# Reviewing a nanobody interface with a DUF2703 protein

A tyrosine projecting from a helix is the landmark of this site on the DUF2703 domain-containing protein from Chloroflexota. All three CDR loops of the starting binder, a 116-residue nanobody, reach it. Every structure and outcome here comes from computation, and none from experiment.

Target sequence: MAELKIELLYFEDCPHWVYGLENLNSALKDEGLHDVDVQLVLINNEEDARKEKFLGSPSFHFNGEDLWPEERTSFQIACRVYHTEDGLQGYPSVDMLREQIRAIILQS

Starting nanobody: EVQLVESGGGLVQPGRSLTLSCAASGFTSDNVVMGWYRQAPGKQRELVAAIVNELTVYADSVKGRFTISRDNAKNSIYLQMNSLRPEDTALYYCAANESDDFQWYWGQGTQVTVSS

In silico complex, binder last:
């Protein structure tokens, strides 16, 4: 299996990145990806947001690409909203993360 | 209503230890993130540590020196600060979030001063 570069991009004032990290860790464990390091990437200015193509806090980049890409012409420091099976939330569900992880694993 | 009360701050010499406490009340759910932020004079408030369920998160500047813990029976979190340095001098805030809110609830803060 190729090494996965896993990044959680966040803005500190949006607290939902902590729940997102918990769910990411659970999803990785459930998919059998043990001992994988999640790199936390702080986004605290608009230059970093543009550089990283930040779609809001939290965002999840696997091998440099957002798991739920969006086409945008500008990037801002803001909290992100996800459409989950339980409605709109500030972070994705464990099942949403598992689905994306499986898709990446199958592509390799 | 959510209330956060910090205690345990003080003046300590470099290399010594201090424990901060935060008592919490008023949460309506079990899935609560709690943590510690700090703000030094002239600087932005920054995360020190956070805890939700079994997950703990630390700022790089405090890893290996600080430990966050939670006592669910007392609805409290603690920050054990070891090997304190002058750059740890700051006003330390307890912070909490319930998943339906997009902002932190804040305590009033407790001062930690590390000086010889």
């Amino acid at each position: 299996m190729a090494e996965l570069k896993i990044e959680l991009l966040y803005f500190e004032d949006c607290p939902h990145w902590v729940y997102g990290l918990e769910n990411l860790n659970s999803a990785l464990k459930d998919e059998g990806l043990h001992d994988v390091d999640v790199q936390l990437v702080l986004i605290n200015n608009e230059e970093d947001a543009r550089k990283e193509k930040f779609l809001g806090s939290p965002s999840f980049h696997f091998n440099g690409e957002d798991l739920w890409p969006e086409e945008r012409t500008s990037f801002q420091i803001a909290c992100r909203v996800y459409h989950t099976e339980d409605g709109l939330q500030g972070y994705p569900s464990v099942d949403m993360l598992r689905e994306q992880i499986r898709a990446i694993i199958l592509q390799s | 209503e959510v209330q956060l009360v910090e205690s345990g701050g003080g003046l300590v010499q470099p290399g010594r230890s201090l424990t901060l406490s935060c008592a919490a009340s008023g949460f309506t759910s079990d899935n609560v993130v709690m943590g510690w932020y700090r703000q030094a004079p002239g600087k932005q408030r920054e995360l020190v540590a956070a805890i939700v369920n079994e997950l703990t998160v630390y700022a790089d500047s405090v890893k290996g020196r600080f430990t966050i813990s939670r006592d669910n029976a007392k609805n409290s979190i603690y920050l054990q600060m070891n090997s304190l340095r002058p750059e740890d001098t700051a006003l330390y805030y307890c912070a909490a979030n319930e998943s339906d809110d997009f902002q932190w609830y804040w305590g009033q803060g407790t001062q930690v001063t590390v000086s010889s």

Numbering is sequential along each chain. The tyrosine, target Y19, shares its helix with P15, H16, W17, V18, L21 and E22, while E12 and D13 lie in the preceding loop. Every change is to the binder, and each variant is built on and compared with the template, the best design so far.

## 1. N53K + F102W

In CDR2, N53 hydrogen-bonds to target E22, while F102 in CDR3 rests against target H16 and G90. Once N53K + F102W is in place, the binder is predicted to bind more tightly, and this variant becomes the template.

K53 touches E22 without the hydrogen bond. W102 keeps the old contacts and extends to target loop residues C79, V81 and Q89. The larger ring plausibly covers more surface, though neither change is tested alone.

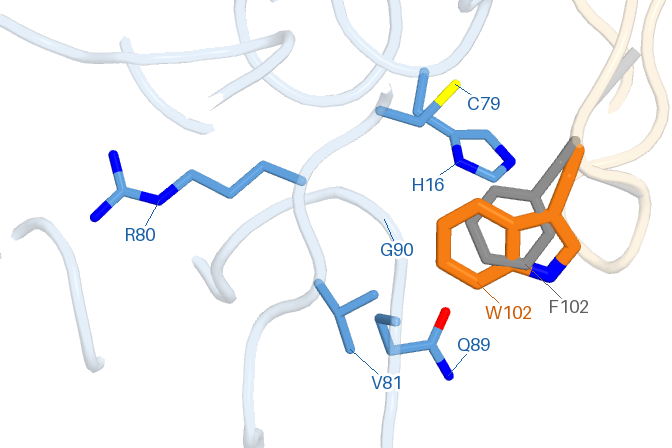
F102W, with the old side chain gray, the new one orange, and target H16, C79, V81, Q89 and G90 blue. Only one of the repeated predictions is pictured each time, with dashes for its possible hydrogen bonds; the text counts only contacts that most of the models share.

## 2. W104N

W104 in CDR3 hydrogen-bonds to the backbone of target E12 and lies against D13, P15 and V18. The prediction for W104N is a large regression from the template, which stays.

The variant has no reliable pose from which to read contacts. A small polar amide is probably a poor substitute for the nonpolar surface covering target P15.

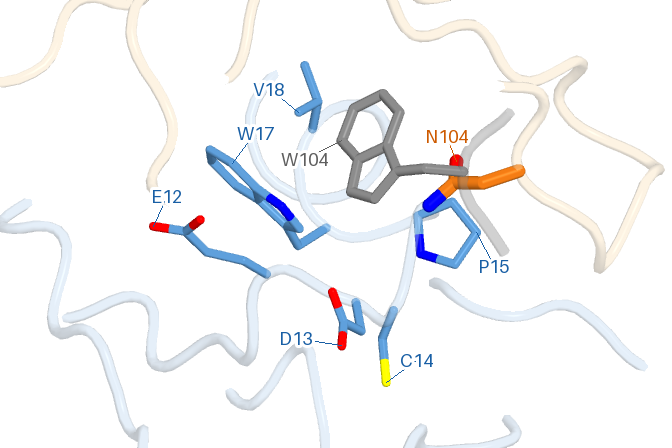
W104N beside target E12, D13, P15 and V18.

## 3. W102T

W102 spans target H16, C79, V81, Q89 and G90. W102T, when placed in the template, shifts predicted binding unfavorably and is set aside.

Threonine only grazes target D13, P15 and H16. It appears too short to bridge the helix and the neighboring loops as an aromatic ring can.

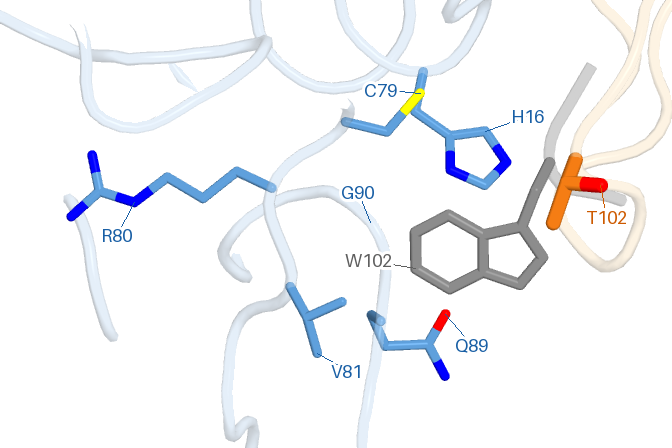
W102T with target H16, C79, V81, Q89 and G90.

## 4. N31D + L55N

N31 in CDR1 touches target Y19 and shares a backbone hydrogen bond with it, while L55 in CDR2 leans on target L21 and E22. Against the target, N31D + L55N makes for a worse predicted binder, so the template stands.

D31 has no stable contact, and N55 hydrogen-bonds to E22 but leaves L21. Binder V33 loses its hydrogen bond to Y19, and binder V52 no longer touches that residue. Either the looser enclosure of Y19 or the missing leucine could be responsible.

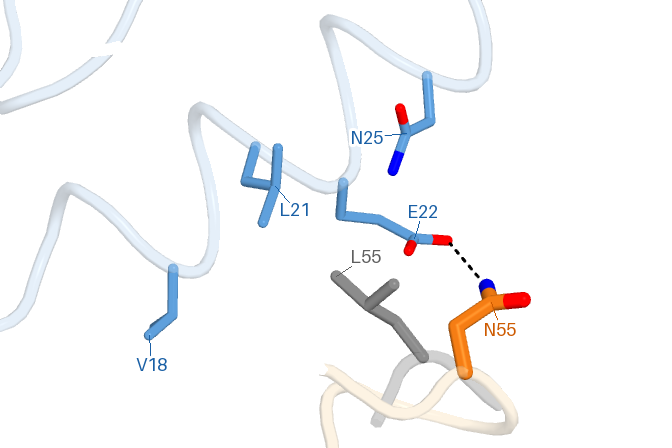
L55N near target V18, L21, E22 and N25.

## 5. N97T

N97 in CDR3 touches target P15 and Y19, with both side-chain and backbone hydrogen bonds to the tyrosine. With N97T, computed affinity roughly holds, and the template keeps N97.

T97 retains the P15 contact and the backbone bond but gives up the other Y19 interactions, and binder V33 loses its bond to Y19. This suggests that the asparagine's side-chain hydrogen bond is dispensable.

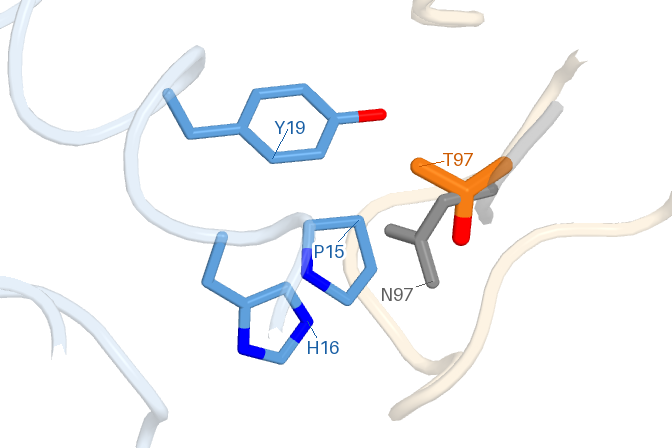
N97T among target P15, H16 and Y19.

## 6. Q103M + W104I

Q103 in CDR3 only brushes target D13 and P15, whereas W104 covers both, reaches V18 and bonds to the E12 backbone. Once Q103M + W104I is introduced, the binder is expected to bind far more loosely, and neither change is kept.

No dependable pose emerges. Variant 2 points suspicion at position 104, where isoleucine's branch beside the backbone may fit badly, but a cost from methionine cannot be excluded.

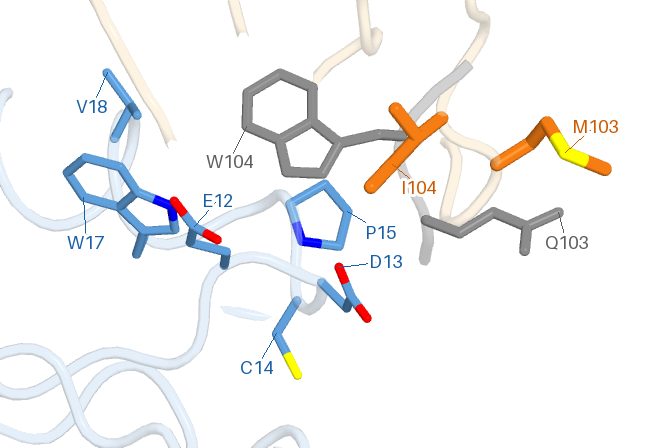
Q103M + W104I next to target E12, D13, P15 and V18.

## 7. K53N + Q103G

K53 rests on target E22, and Q103 sits at the fringe of target D13 and P15. The computed result for K53N + Q103G is an improvement on the template, and both changes carry forward.

The restored N53 regains its hydrogen bond to E22, while G103 remains marginal. Binder W102 lets go of target Q89, and binder W104 of target V18. The recovered bond may help, or glycine may let the backbone between the tryptophans settle more comfortably; the pairing leaves this open.

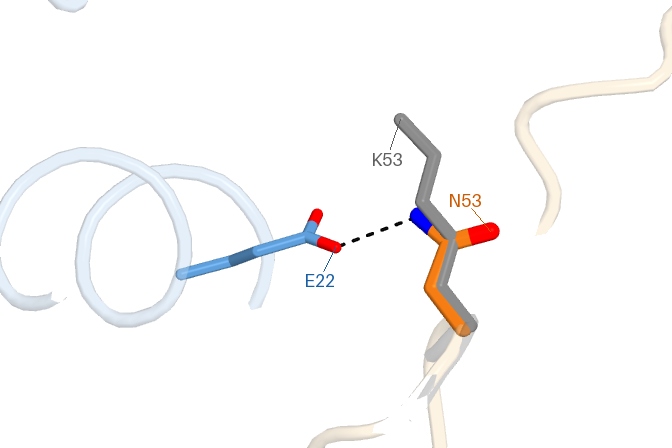
K53N facing target E22.

## 8. V52S + D101P

V52 in CDR2 nestles against target V18, Y19 and E22, and D101 in CDR3 makes a backbone hydrogen bond with target H16. Placed in the template, V52S + D101P shifts modelled binding very unfavorably and is dropped.

The binder cannot be positioned with confidence. Serine puts a hydroxyl on a largely nonpolar patch, while proline removes a backbone NH and constrains the loop. Either could disrupt the interface.

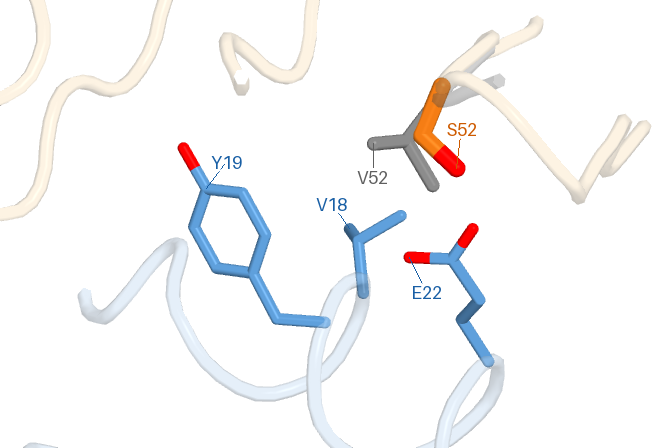
V52S, laid onto the template's pose, with target V18, Y19 and E22.

## 9. N53H

N53 both touches target E22 and hydrogen-bonds to it. Against the target, N53H makes for a better predicted binder, which becomes the template.

H53 has the same interactions, so the contacts do not explain the gain. Possibly the imidazole ring offers the glutamate a broader surface while preserving the hydrogen bond that K53 lacks.

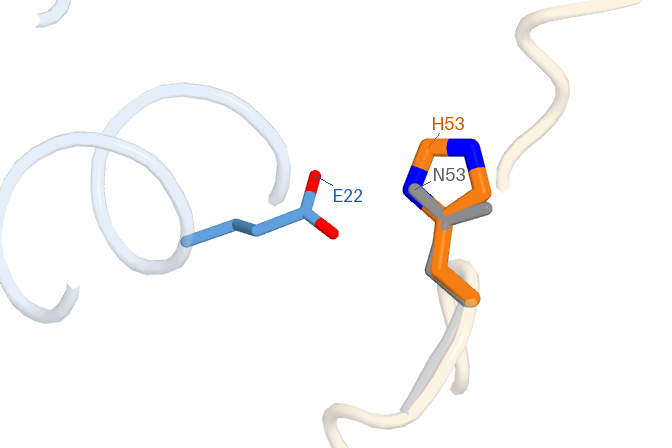
N53H alongside target E22.

## 10. E98S + W104V

E98 in CDR3 skims target H16 and Y19, while W104 covers target D13 and P15 and bonds to the E12 backbone. As a result of E98S + W104V, predicted affinity decreases sharply, and the template is unchanged.

S98 stays peripheral, and V104 touches D13 and P15 without the E12 bond. Elsewhere, binder V52 parts from target E22, binder V57 parts from target W17, and binder N97 loses its side-chain bond to Y19. A short, beta-branched valine may unsettle the whole pose, although E98S could contribute.

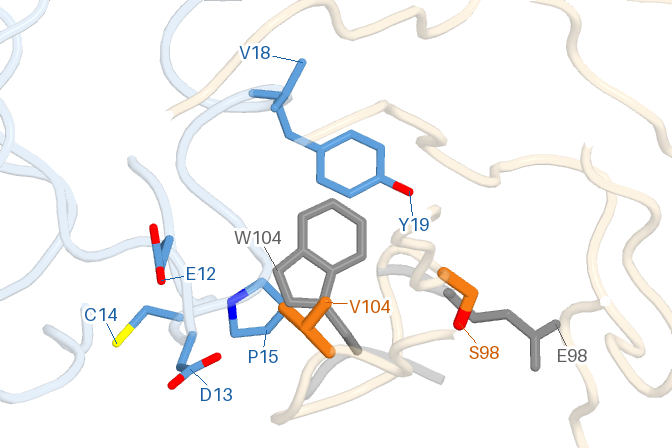
E98S + W104V with target E12, D13, P15 and Y19.

## 11. V57W + N97D

V57 in CDR2 meets target W17, and N97 touches target P15 and hydrogen-bonds to Y19. Once V57W + N97D is made, the binder is predicted to bind far more loosely, so the pair is discarded.

W57 additionally reaches target L40, and D97 adds a hydrogen bond to target H16 while losing its packing against Y19. These contacts hardly account for so large a drop. Burying a carboxylate may cost more than its bonds repay, or the tryptophan may be too bulky.

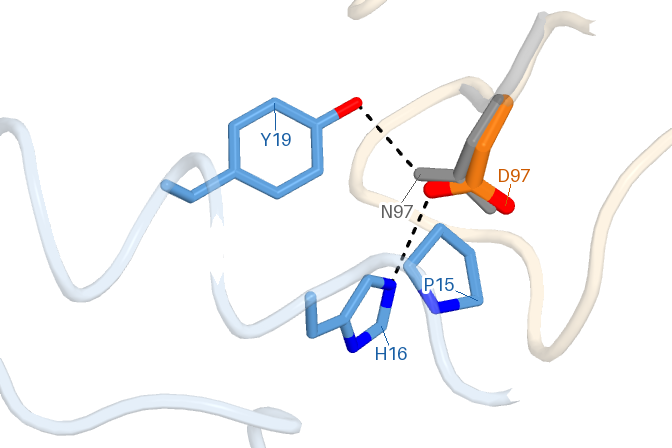
N97D among target P15, H16 and Y19.

## 12. V52A + L55F

V52 contacts target V18, Y19 and E22, with L55 nearby on target L21 and E22. The modelled outcome of V52A + L55F is a regression from the template, which is retained.

A52 makes only glancing contact with V18 and E22, while F55 keeps leucine's partners and adds target N25. Shrinking position 52 probably leaves a gap against the helix, but the phenylalanine's own effect is unresolved.

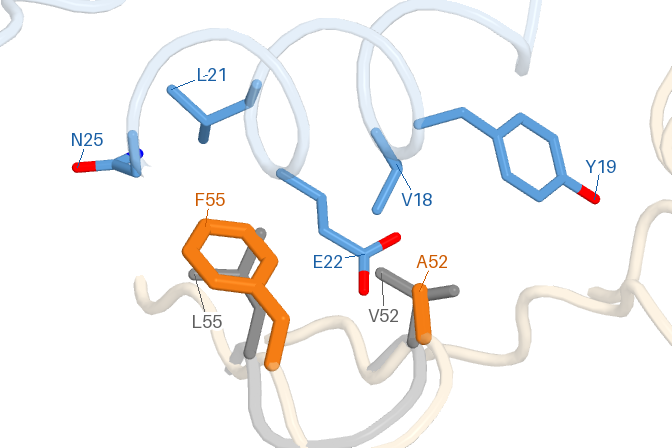
V52A + L55F along target V18, Y19, L21, E22 and N25.

## 13. V33A + N97R

V33 in CDR1 lies against target V18 and Y19, and N97 against target P15 and Y19; both hydrogen-bond to the tyrosine. V33A + N97R, when placed in the template, shifts predicted binding far in the unfavorable direction and goes no further.

The pose is too uncertain to interpret. Alanine removes nonpolar surface beside Y19, and arginine brings length and charge where compact residues fit, so either may be at fault.

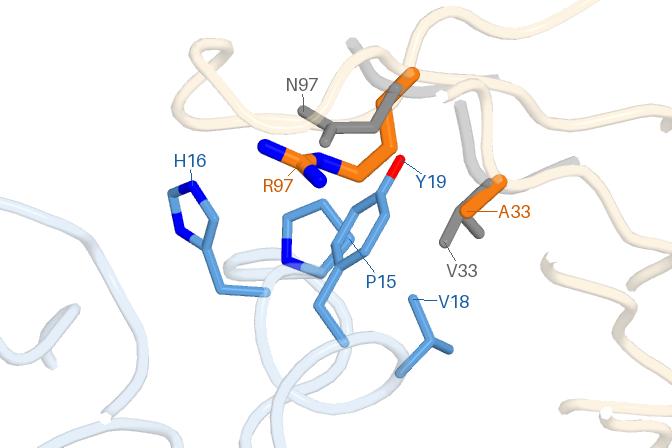
V33A + N97R around target P15, H16, V18 and Y19.

## 14. W104L

W104 bonds to the backbone of target E12 and lies over D13 and P15. Against the target, W104L makes for an essentially unchanged binder in the prediction, and the template keeps tryptophan.

L104 touches only P15, while binder L47 picks up target E12 and binder W102 regains target Q89. The indole's hydrogen bond therefore seems optional. Leucine may supply nonpolar cover in a shape that polar asparagine and beta-branched isoleucine and valine cannot match, though the latter two appear only with other changes.

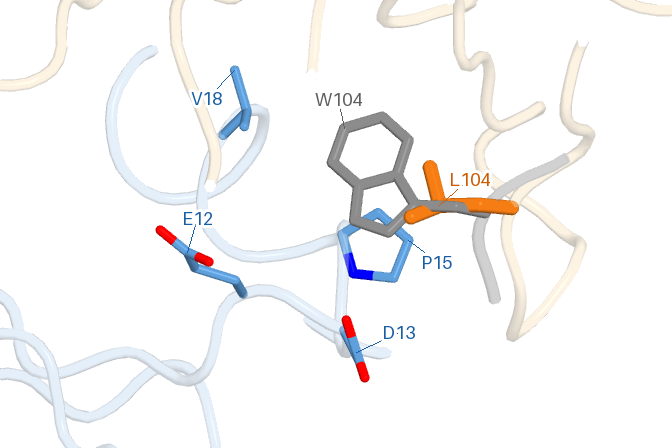
W104L beside target E12, D13, P15 and V18.

## 15. A50D

A50 in CDR2 makes only faint contact with target V18. As a result of A50D, computed affinity decreases steeply, and alanine stays.

No trustworthy pose remains. Aspartate probably forces extra bulk and an unpaired charge beside nonpolar target W17 and V18. A position with little contact can still be tightly constrained.

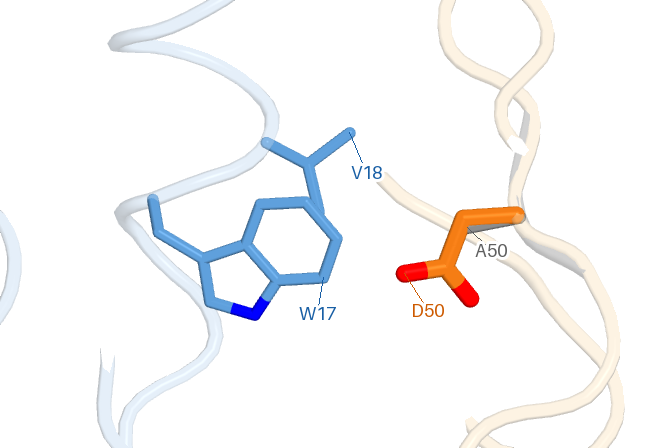
A50D, laid onto the template's pose, near target W17 and V18.

## 16. V57F

V57 sits against target W17. Once V57F is in place, the binder is expected to bind more loosely, so valine remains.

F57 keeps W17 and reaches target L40. Binder L47 and S99 gain contact with target E12 and Y91 respectively, while binder W102 loses target C79. The contacts give no clear explanation, but a large ring may nudge the binder from its preferred position, which would also fit variant 11.

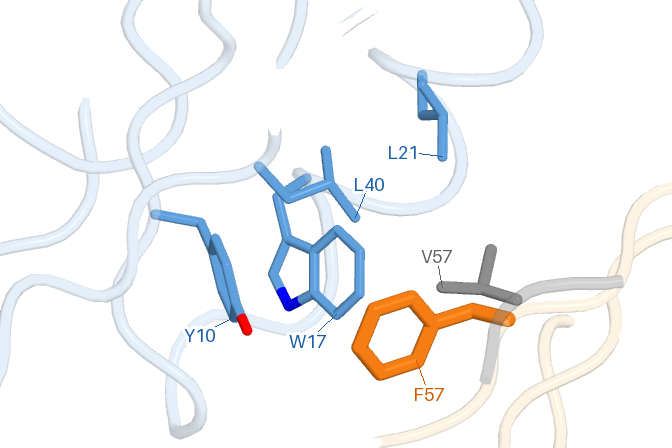
V57F with target Y10, W17, L21 and L40.

## The final design and what the target favors

The best design is variant 9, which carries N53H + F102W + Q103G relative to the start. It is predicted to bind far better than the starting nanobody, with a confidently modelled interface.

Final nanobody: EVQLVESGGGLVQPGRSLTLSCAASGFTSDNVVMGWYRQAPGKQRELVAAIVHELTVYADSVKGRFTISRDNAKNSIYLQMNSLRPEDTALYYCAANESDDWGWYWGQGTQVTVSS

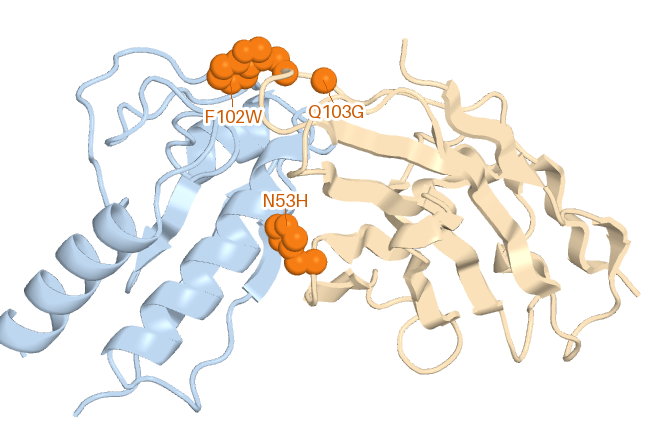
The final complex, with the target pale blue, the binder pale orange, and side chains that differ from the start as orange spheres.

The predictions favor enclosing target Y19 with binder N31, V33, V52, N97 and S99, using compact, neutral side chains and backbone hydrogen bonds; threonine also serves at 97. Along the helix, they favor modest aliphatic residues at binder positions 50, 52, 55 and 57, and a hydrogen-bonding partner for target E22 at 53, preferably histidine. Framework Y37 and L47 and the backbone bond at D101 complete the modelled interface.

In CDR3, the preferred combination is tryptophan at 102, bridging target H16 and the nearby loops, glycine at 103, and tryptophan or leucine at 104, covering target P15.

Single changes argue against aspartate at 50, phenylalanine at 57, threonine at 102 and asparagine at 104. Less certainly, paired changes argue against charge at 31 or 97, smaller residues at 33 or 52, proline at 101 and beta-branching at 104. Across this site, the predictions favor side chains that fit the available space over those that simply touch more of the target.